# Replacing interface residues in a nanobody against an antibiotic biosynthesis monooxygenase

The nanobody (VHH) covers a mostly helical face of its target, an antibiotic biosynthesis monooxygenase from Campylobacterales. Small and nonpolar side chains fill the middle of this surface, with charged residues, histidines and the edge of a strand around them.

Target sequence: MEITKKVVFIAKDDCVQELKDLLITMVAASRAEAGCSLYNIYQLTEKPTEFTVLETWENADFLKAHGQSDHYNHYKANFEQYTADKYKDDMTILA

Starting nanobody: QVQLVESGGGLVQAGGSLRLSCAASGSISNILAMGWYRQAPGKERELVAAITSYGLALYADSVKGRFTISRDNAKNTVYLQMNSLKPEDTAVYYCNFLVLEEVGGGTDYDDYWGKGTPVTVSS

Here is the predicted structure of the unmutated complex.
């Protein structure tokens, strides 16, 4: 079944551009993966240190493959140095 | 209407080099990232390299150390220098621009794709 996630990143105060840049590397590559039906990144207008990723995968196998991708591994190896806090929520698509 | 045009593909012997270019055919602003993808027959399209507007580059593991992505912001052009080519690099290579556009009182991302340039590496 489809899996939708919201992932929130809070950048360290002096790393906003670095985190933004890193997360941008994920967008086109993730959208190009089989089974990716949504991959968008947002920066909060009033809180520019805060970013939200919304992603939808057609099933758990495609999400697993995403977690094994080169772009995911690059992101995973680098994001903590720029990130003050991170949390995730699983979501159900209503419309 | 913006179109992306790839060039520089062709036939090359293993161990050789090619330089791919991709430019937009119209006015385009707010480019967040540029990238190269490839698709071999019977395989899924895969990332080769991407570069952001601030110069952060990402490479697939299979091309690290052999390929270099670069960009010319004044020309809205992305390049891929491909060295030490292997038969496994044979594919159609596509460029991609990730653009931030204002839509209906907000912002959204839009992907622009080229039509592809074939690269064949003979043994």
């Amino acid at each position: 079944m489809e899996i939708t996630k919201k992932v929130v990143f809070i950048a360290k105060d002096d790393c906003v551009q670095e985190l933004k840049d890193l997360l941008i590397t994920m967008v086109a590559a993730s959208r190009a993966e089989a089974g990716c039906s949504l991959y968008n990144i947002y920066q909060l207008t009033e809180k520019p240190t805060e970013f939200t990723v919304l992603e939808t995968w057609e099933n758990a196998d495609f999400l697993k493959a995403h977690g094994q991708s080169d772009h995911y591994n690059h992101y995973k190896a680098n994001f903590e140095q720029y990130t003050a806090d991170k949390y995730k929520d699983d979501m159900t698509i209503l419309a | 209407q913006v179109q992306l045009v790839e060039s520089g593909g062709g036939l090359v012997q293993a161990g050789g080099s090619l330089r791919l270019s991709c430019a937009a055919s119209g006015s385009i602003s707010n480019i967040l990232a540029m990238g190269w993808y490839r698709q071999a027959p019977g395989k899924e399209r895969e990332l080769v390299a991407a570069i952001t507007s601030y110069g952060l580059a990402l490479y697939a593991d299979s091309v690290k150390g052999r390929f270099t992505i670069s960009r010319d912001n004044a020309k809205n052009t992305v390049y891929l220098q491909m060295n030490s080519l292997k038969p496994e690099d044979t594919a159609v290579y596509y460029c991609n621009f990730l653009v931030l556009e204002e839509v209906g009182g907000g912002t959204d991302y839009d992907d622009y794709w080229g039509k592809g340039t074939p690269v064949t590496v003979s043994s």

Numbering is sequential along each chain and follows no antibody scheme. The target's main helical stretch runs from Gln17 and Asp21, through Thr25, Val27, Ala28 and Ala29, to Arg31 and Ala32. The binder's CDR2 covers the Asp21 end and reaches a second target helix at His71 and His74. The framework lies over the alanines, while CDR3 meets target Val27, Arg31 and the strand at Ile41.

All structures and verdicts on binding here come from computation, not measurement. Each variant makes one replacement in the parent, the best binder design so far.

## Variant 1: Leu98→Arg

Binder Leu98, in CDR3, rests against target Val27. With arginine in its place, the modelled interaction gets much weaker. No reliable pose emerges, so the reason is an inference: a long, charged side chain probably suits this nonpolar spot poorly.

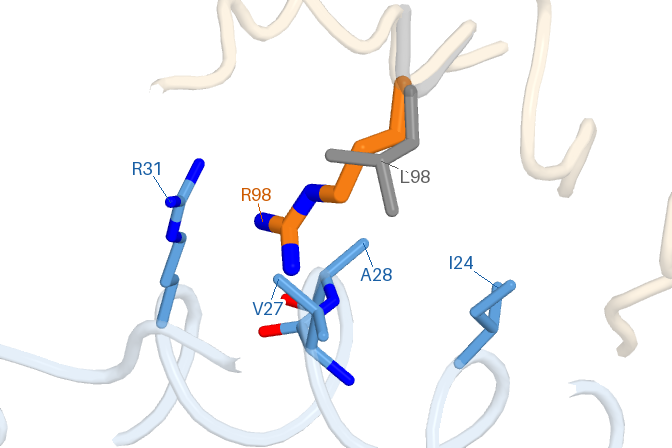
Leu98→Arg is overlaid on the parent's pose, with the old side chain in gray, the new one in orange and target Ile24, Val27, Ala28 and Arg31 in blue. Each close-up shows one of several predicted models, with close polar atoms joined by dashes; the text counts only contacts that most of the models share.

## Variant 2: Tyr109→Asp

Aspartate replaces CDR3 Tyr109, which hydrogen-bonds to the backbone of target Ile41. The change is predicted to be very harmful, and the binder cannot be placed with confidence. Aspartate is probably too short for the old bond, and nearby target Arg31 may not repay the cost of taking its charge out of water.

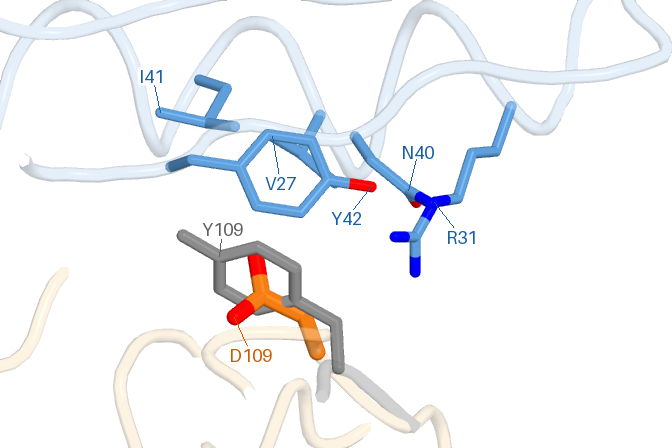
Tyr109→Asp is shown beside target Arg31, Asn40, Ile41 and Tyr42.

## Variant 3: Thr52→Tyr

In CDR2, Thr52 touches target Asp21 and forms a hydrogen bond with it. Tyrosine weakens the modelled interaction sharply, leaving no dependable pose. Although it also carries a hydroxyl, that group lies beyond a large ring, which likely cannot fit so close to the helix.

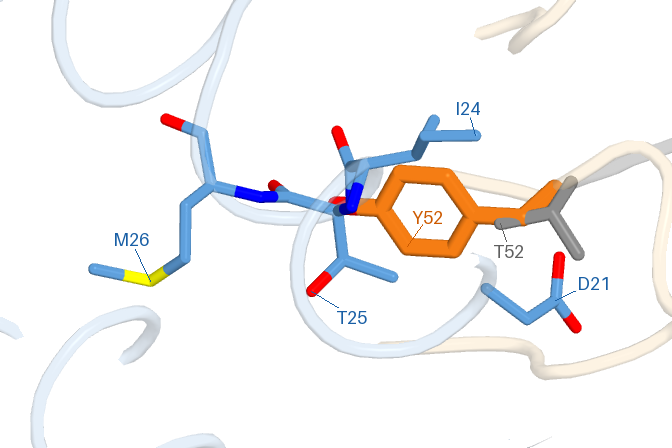
Thr52→Tyr is laid onto the parent's pose near target Asp21, Ile24 and Thr25.

## Variant 4: Tyr109→Leu

Binder Tyr109, with its hydrogen bond to the target's Ile41 backbone, now becomes leucine. The modelled interaction gets stronger, and this variant becomes the parent.

The Ile41 bond is gone, and the backbone of Leu109 hydrogen-bonds to target Arg31. The old bond is therefore dispensable, and its loss alone is unlikely to explain the aspartate result. The position seems to prefer an uncharged side chain with some nonpolar bulk, and leucine may let the loop settle more comfortably.

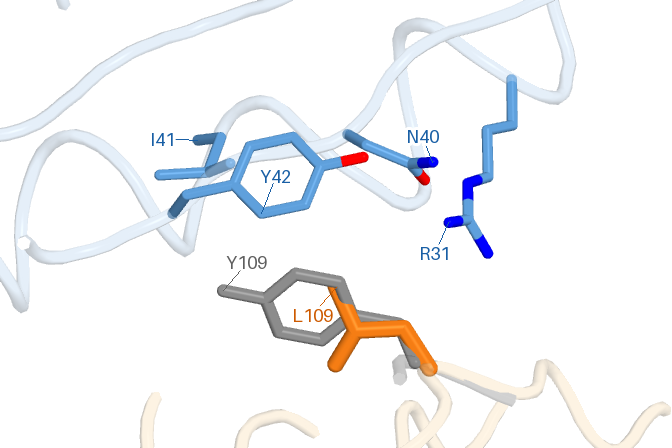
Tyr109→Leu appears with target Arg31, Asn40, Ile41 and Tyr42.

## Variant 5: Leu32→Phe

In the new parent, CDR1 Leu32 lies against target Ile24. Enlarging it to phenylalanine is predicted to do serious harm. The complex has no trustworthy arrangement, and since both side chains are hydrophobic, the ring's size or shape is the likelier cause.

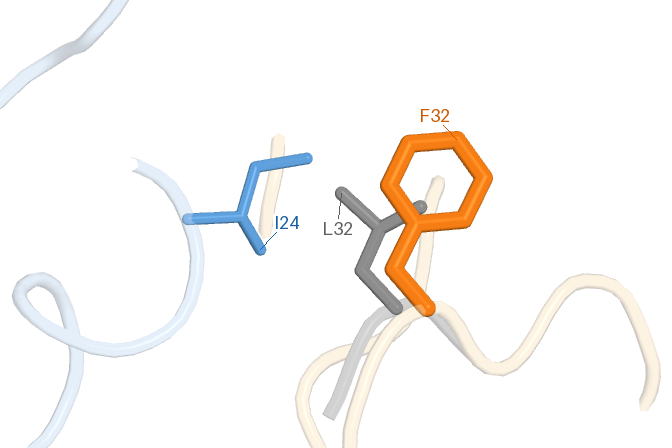
Binder Leu32→Phe is drawn next to target Ile24.

## Variant 6: Tyr54→Arg

Arginine takes the place of CDR2 Tyr54, which in this parent touches target Gln17. The modelled interaction gets much stronger, so Arg54 joins Leu109 in the parent.

Arg54 lies against both Gln17 and Asp21 of the target. Its positive charge plausibly complements this acidic end of the helix, where Glu18 also sits, although this model shows no salt bridge from it. Elsewhere, binder Leu98 gains contact with target Ala28. Binder Tyr37 stops packing against that alanine and moves its hydrogen bond from the backbone of target Ala29 to that of Ala28.

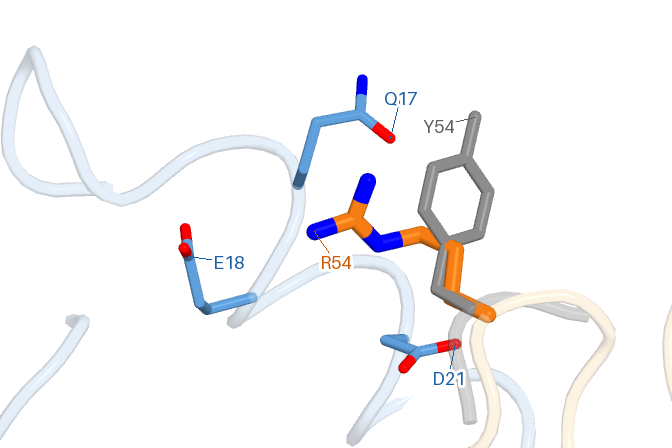
Tyr54→Arg is shown with target Gln17, Glu18 and Asp21.

## Variant 7: Ala33→Leu

CDR1 Ala33 only grazes target Ile24 and Ala28. Leucine here is predicted to be strongly harmful. It does press against target Ile24 and Thr25, and binder Tyr37 regains its earlier contacts, but binder Leu56 loses target Thr25 and binder Leu98 loses target Ala28. The added bulk may prop these neighbours away from the helix.

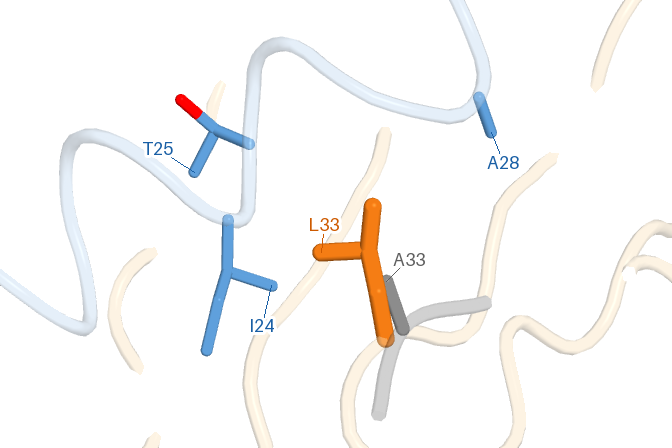
Ala33→Leu appears beside target Ile24, Thr25 and Ala28.

## Variant 8: Leu98→Tyr

Binder Leu98 now contacts both Val27 and Ala28 of the target. Exchanging it for tyrosine makes the modelled interaction far weaker, with no convincing pose. An uncharged residue thus fares as poorly as arginine, which suggests that fit matters here as well as charge.

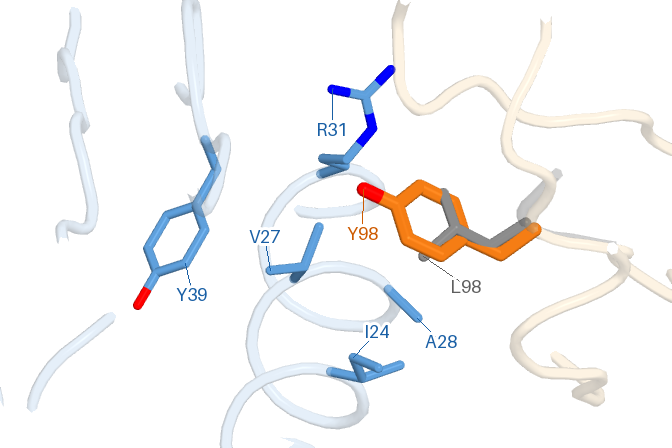
Leu98→Tyr is superimposed on the parent's pose among target Val27, Ala28, Arg31 and Tyr39.

## Variant 9: Tyr59→Arg

CDR2 Tyr59, in marginal contact with target Asp70, becomes arginine. The replacement is predicted to be harmless but no help, and the parent stays. Arg59 finds no lasting partner on the target, while binder Arg54 gains a salt bridge to target Asp21. Position 59 probably lies too far out for its charge to count.

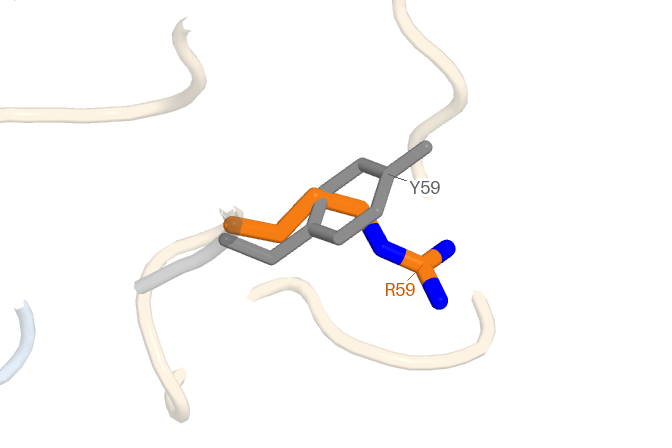
Tyr59→Arg is shown with no target residue near enough to draw.

## Variant 10: Leu32→His

In the current parent, binder Leu32 just brushes target Ile24. With histidine, the modelled interaction weakens greatly. His32 makes fuller contact with Ile24, but the pose shifts, and target Ala28 loses both its hydrogen bond from binder Tyr37 and its contact with binder Leu98. As with phenylalanine, a ring here seems to disturb how the binder sits.

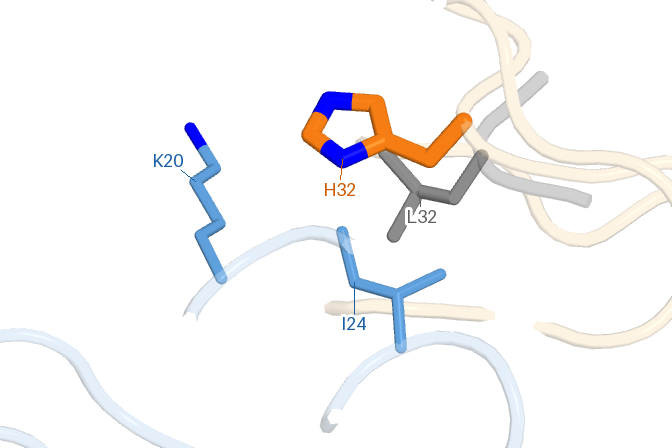
Binder Leu32→His is drawn with target Lys20 and Ile24.

## Variant 11: Leu56→Arg

CDR2 Leu56 lies across target Asp21, Leu22 and Thr25. Replacing it with arginine is predicted to be very harmful. The binder adopts a different pose, in which Arg56 has no consistent target contact. Despite the nearby aspartate, this site probably calls for compact nonpolar packing.

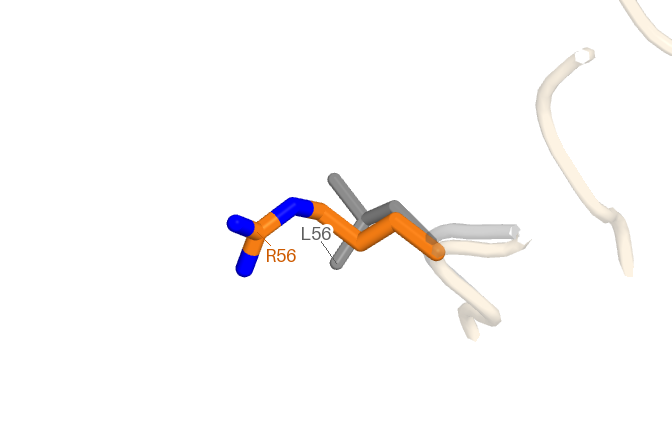
Leu56→Arg is shown with the parent laid onto the variant's pose and no target residue within drawing range.

## Variant 12: Leu58→Asn

Asparagine replaces CDR2 Leu58, which leans on target His71 and His74. A much weaker modelled interaction follows, and the binder's placement is uncertain. The two side chains are similar in size, so the likely problem is trading a nonpolar surface for a polar amide against the histidine rings.

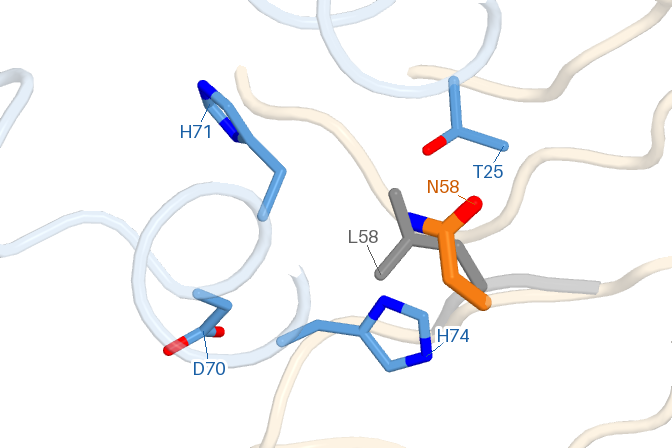
Leu58→Asn is overlaid on the parent's pose near target Thr25, Asp70, His71 and His74.

## Variant 13: Leu98→Trp

Binder Leu98, seated on target Val27 and Ala28, becomes tryptophan. The predicted harm is large, and no pose is credible. Hydrophobic character alone appears insufficient, as the indole is probably too big for the space over the helix.

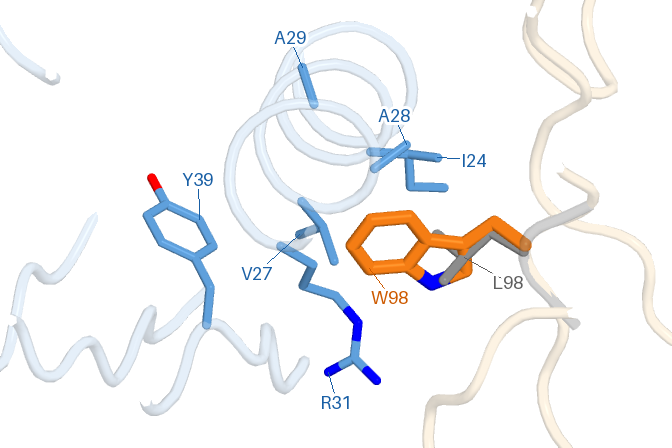
Leu98→Trp is laid onto the parent's pose beside target Val27, Ala28, Arg31 and Tyr39.

## Variant 14: Leu56→Val

Valine shortens binder Leu56, which touches target Asp21, Leu22 and Thr25. The modelled interaction is essentially unchanged, and the replacement is not carried forward. Val56 keeps only the Asp21 contact, while binder Arg54 forms a salt bridge with that same aspartate. A smaller aliphatic residue seems adequate, perhaps because the bridge offsets the lost packing.

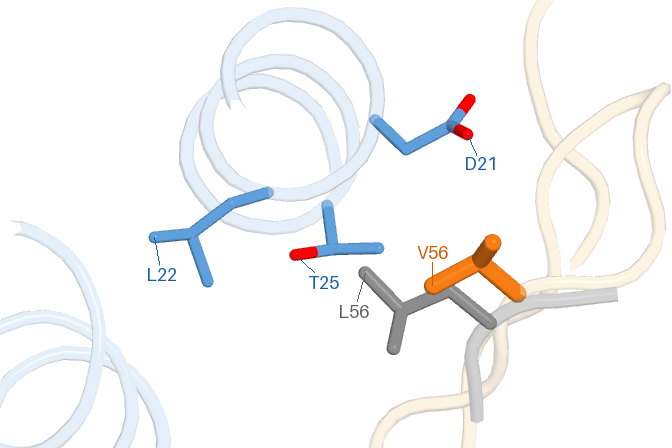
Leu56→Val appears with target Asp21, Leu22 and Thr25.

## Variant 15: Leu56→Lys

The same binder leucine, still against target Asp21, Leu22 and Thr25, changes to lysine. This makes the modelled interaction far weaker and yields no reliable pose. Taken with arginine and valine, the result suggests that position 56 tolerates some loss of size but not a long, positively charged side chain.

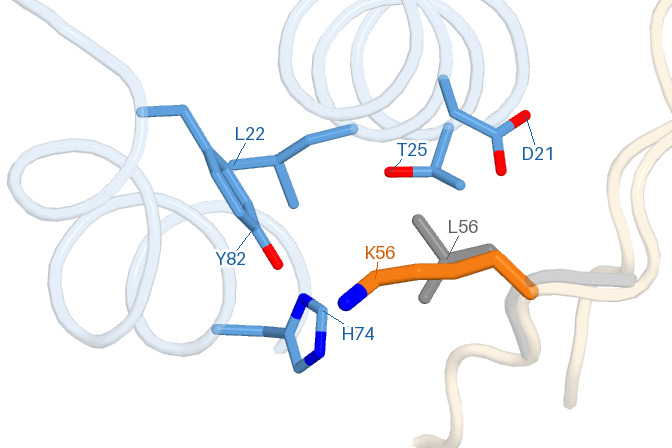
Leu56→Lys is superimposed on the parent's pose with target Asp21, Leu22, Thr25, His74 and Tyr82.

## Variant 16: Leu98→Pro

Proline replaces binder Leu98 over target Val27 and Ala28. It is predicted to be severely harmful, and the complex cannot be modelled confidently. Excess bulk cannot explain this result, but proline reaches less far and may distort the backbone at the base of CDR3. All the replacements here are consistent with a need for leucine's particular shape.

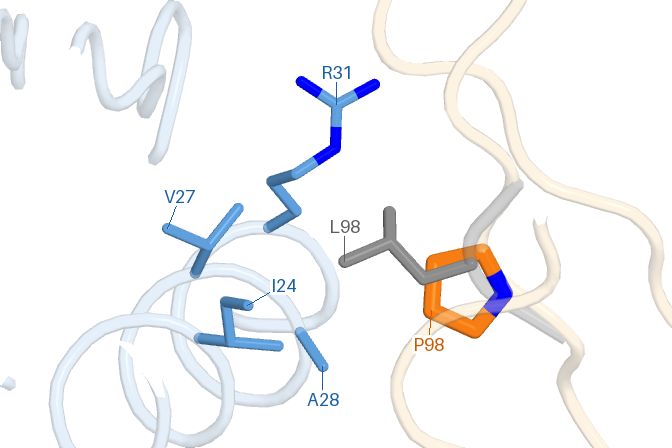
Leu98→Pro is placed on the parent's pose near target Ile24, Val27, Ala28 and Arg31.

## Variant 17: Leu58→Ile

Binder Leu58, against target His71 and His74, is exchanged for its isomer isoleucine. The replacement is predicted to be helpful and is kept. Ile58 retains target His74, gives up His71 and gains Thr25. Unlike asparagine it stays nonpolar, and branching nearer the backbone may let it fit between the two target helices.

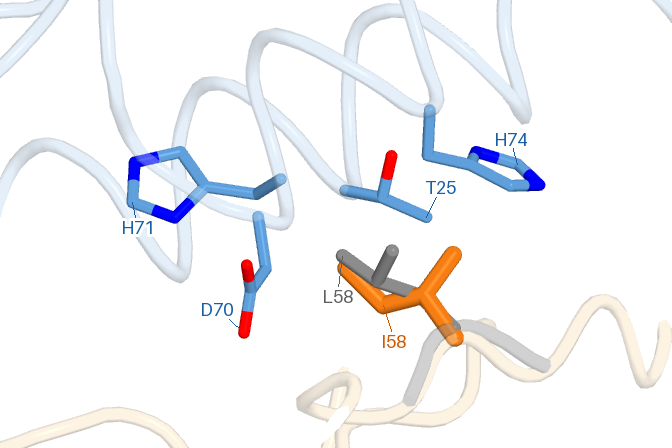
Leu58→Ile is shown among target Thr25, Asp70, His71 and His74.

## Tyr54→Arg + Leu58→Ile + Tyr109→Leu

Variant 17 is the best design overall. Its interface is predicted with confidence, and its modelled interaction is much stronger than that of the starting nanobody.

Final sequence: QVQLVESGGGLVQAGGSLRLSCAASGSISNILAMGWYRQAPGKERELVAAITSRGLAIYADSVKGRFTISRDNAKNTVYLQMNSLKPEDTAVYYCNFLVLEEVGGGTDLDDYWGKGTPVTVSS

In this model, binder Arg54 forms a salt bridge with target Asp21, and binder Leu109 rests on target Asn40. The backbone bond from Leu109 to target Arg31 is no longer seen, so it is an uncertain explanation for that replacement's benefit.

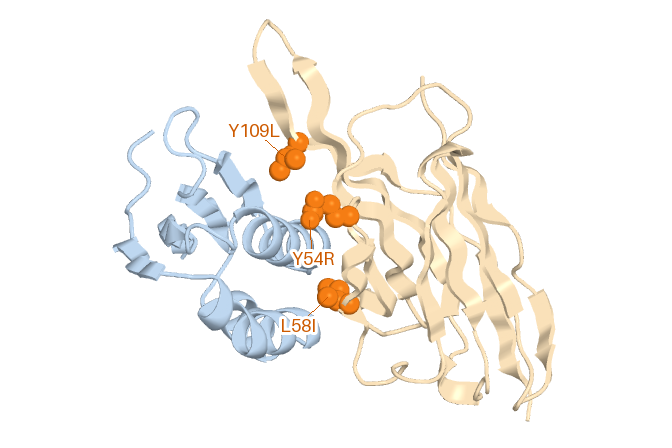
The whole final complex is shown with the target in pale blue, the binder in pale orange and the side chains that differ from the start as orange spheres.

## What this target wants from a binder

The predictions favor medium-sized aliphatic side chains over the middle of the site. Binder position 98 does best with leucine against target Val27 and Ala28. Binder position 56 accepts leucine or valine, and position 58 prefers isoleucine, touching target Thr25 and His74. Beside the target's strand, binder position 109 favors leucine over tyrosine.

Polar contacts hold the ends of the main helix. Target Asp21 is met by the binder's small hydrogen-bonding Thr52 and its positive Arg54, the source of the largest predicted gain, while target Arg31 pairs with binder Asp111. Framework Tyr37, Arg45, Leu47 and Trp113 cover the target's alanines through packing and backbone hydrogen bonds, and binder Asp61 contacts target Asp70 despite their like charges. Neither these framework residues nor Asp111 are varied, so their importance is inferred from the structure alone.

The predictions disfavor rings at binder positions 32, 52 and 98, extra bulk at 33, proline at 98, positive charge at 56 or 98, asparagine at 58 and aspartate at 109. An opposite charge nearby does not by itself justify a charged replacement, and a closer local contact can cost contacts elsewhere. The favored replacements suit their own patch of the target while leaving the rest of the binder seated on the helix.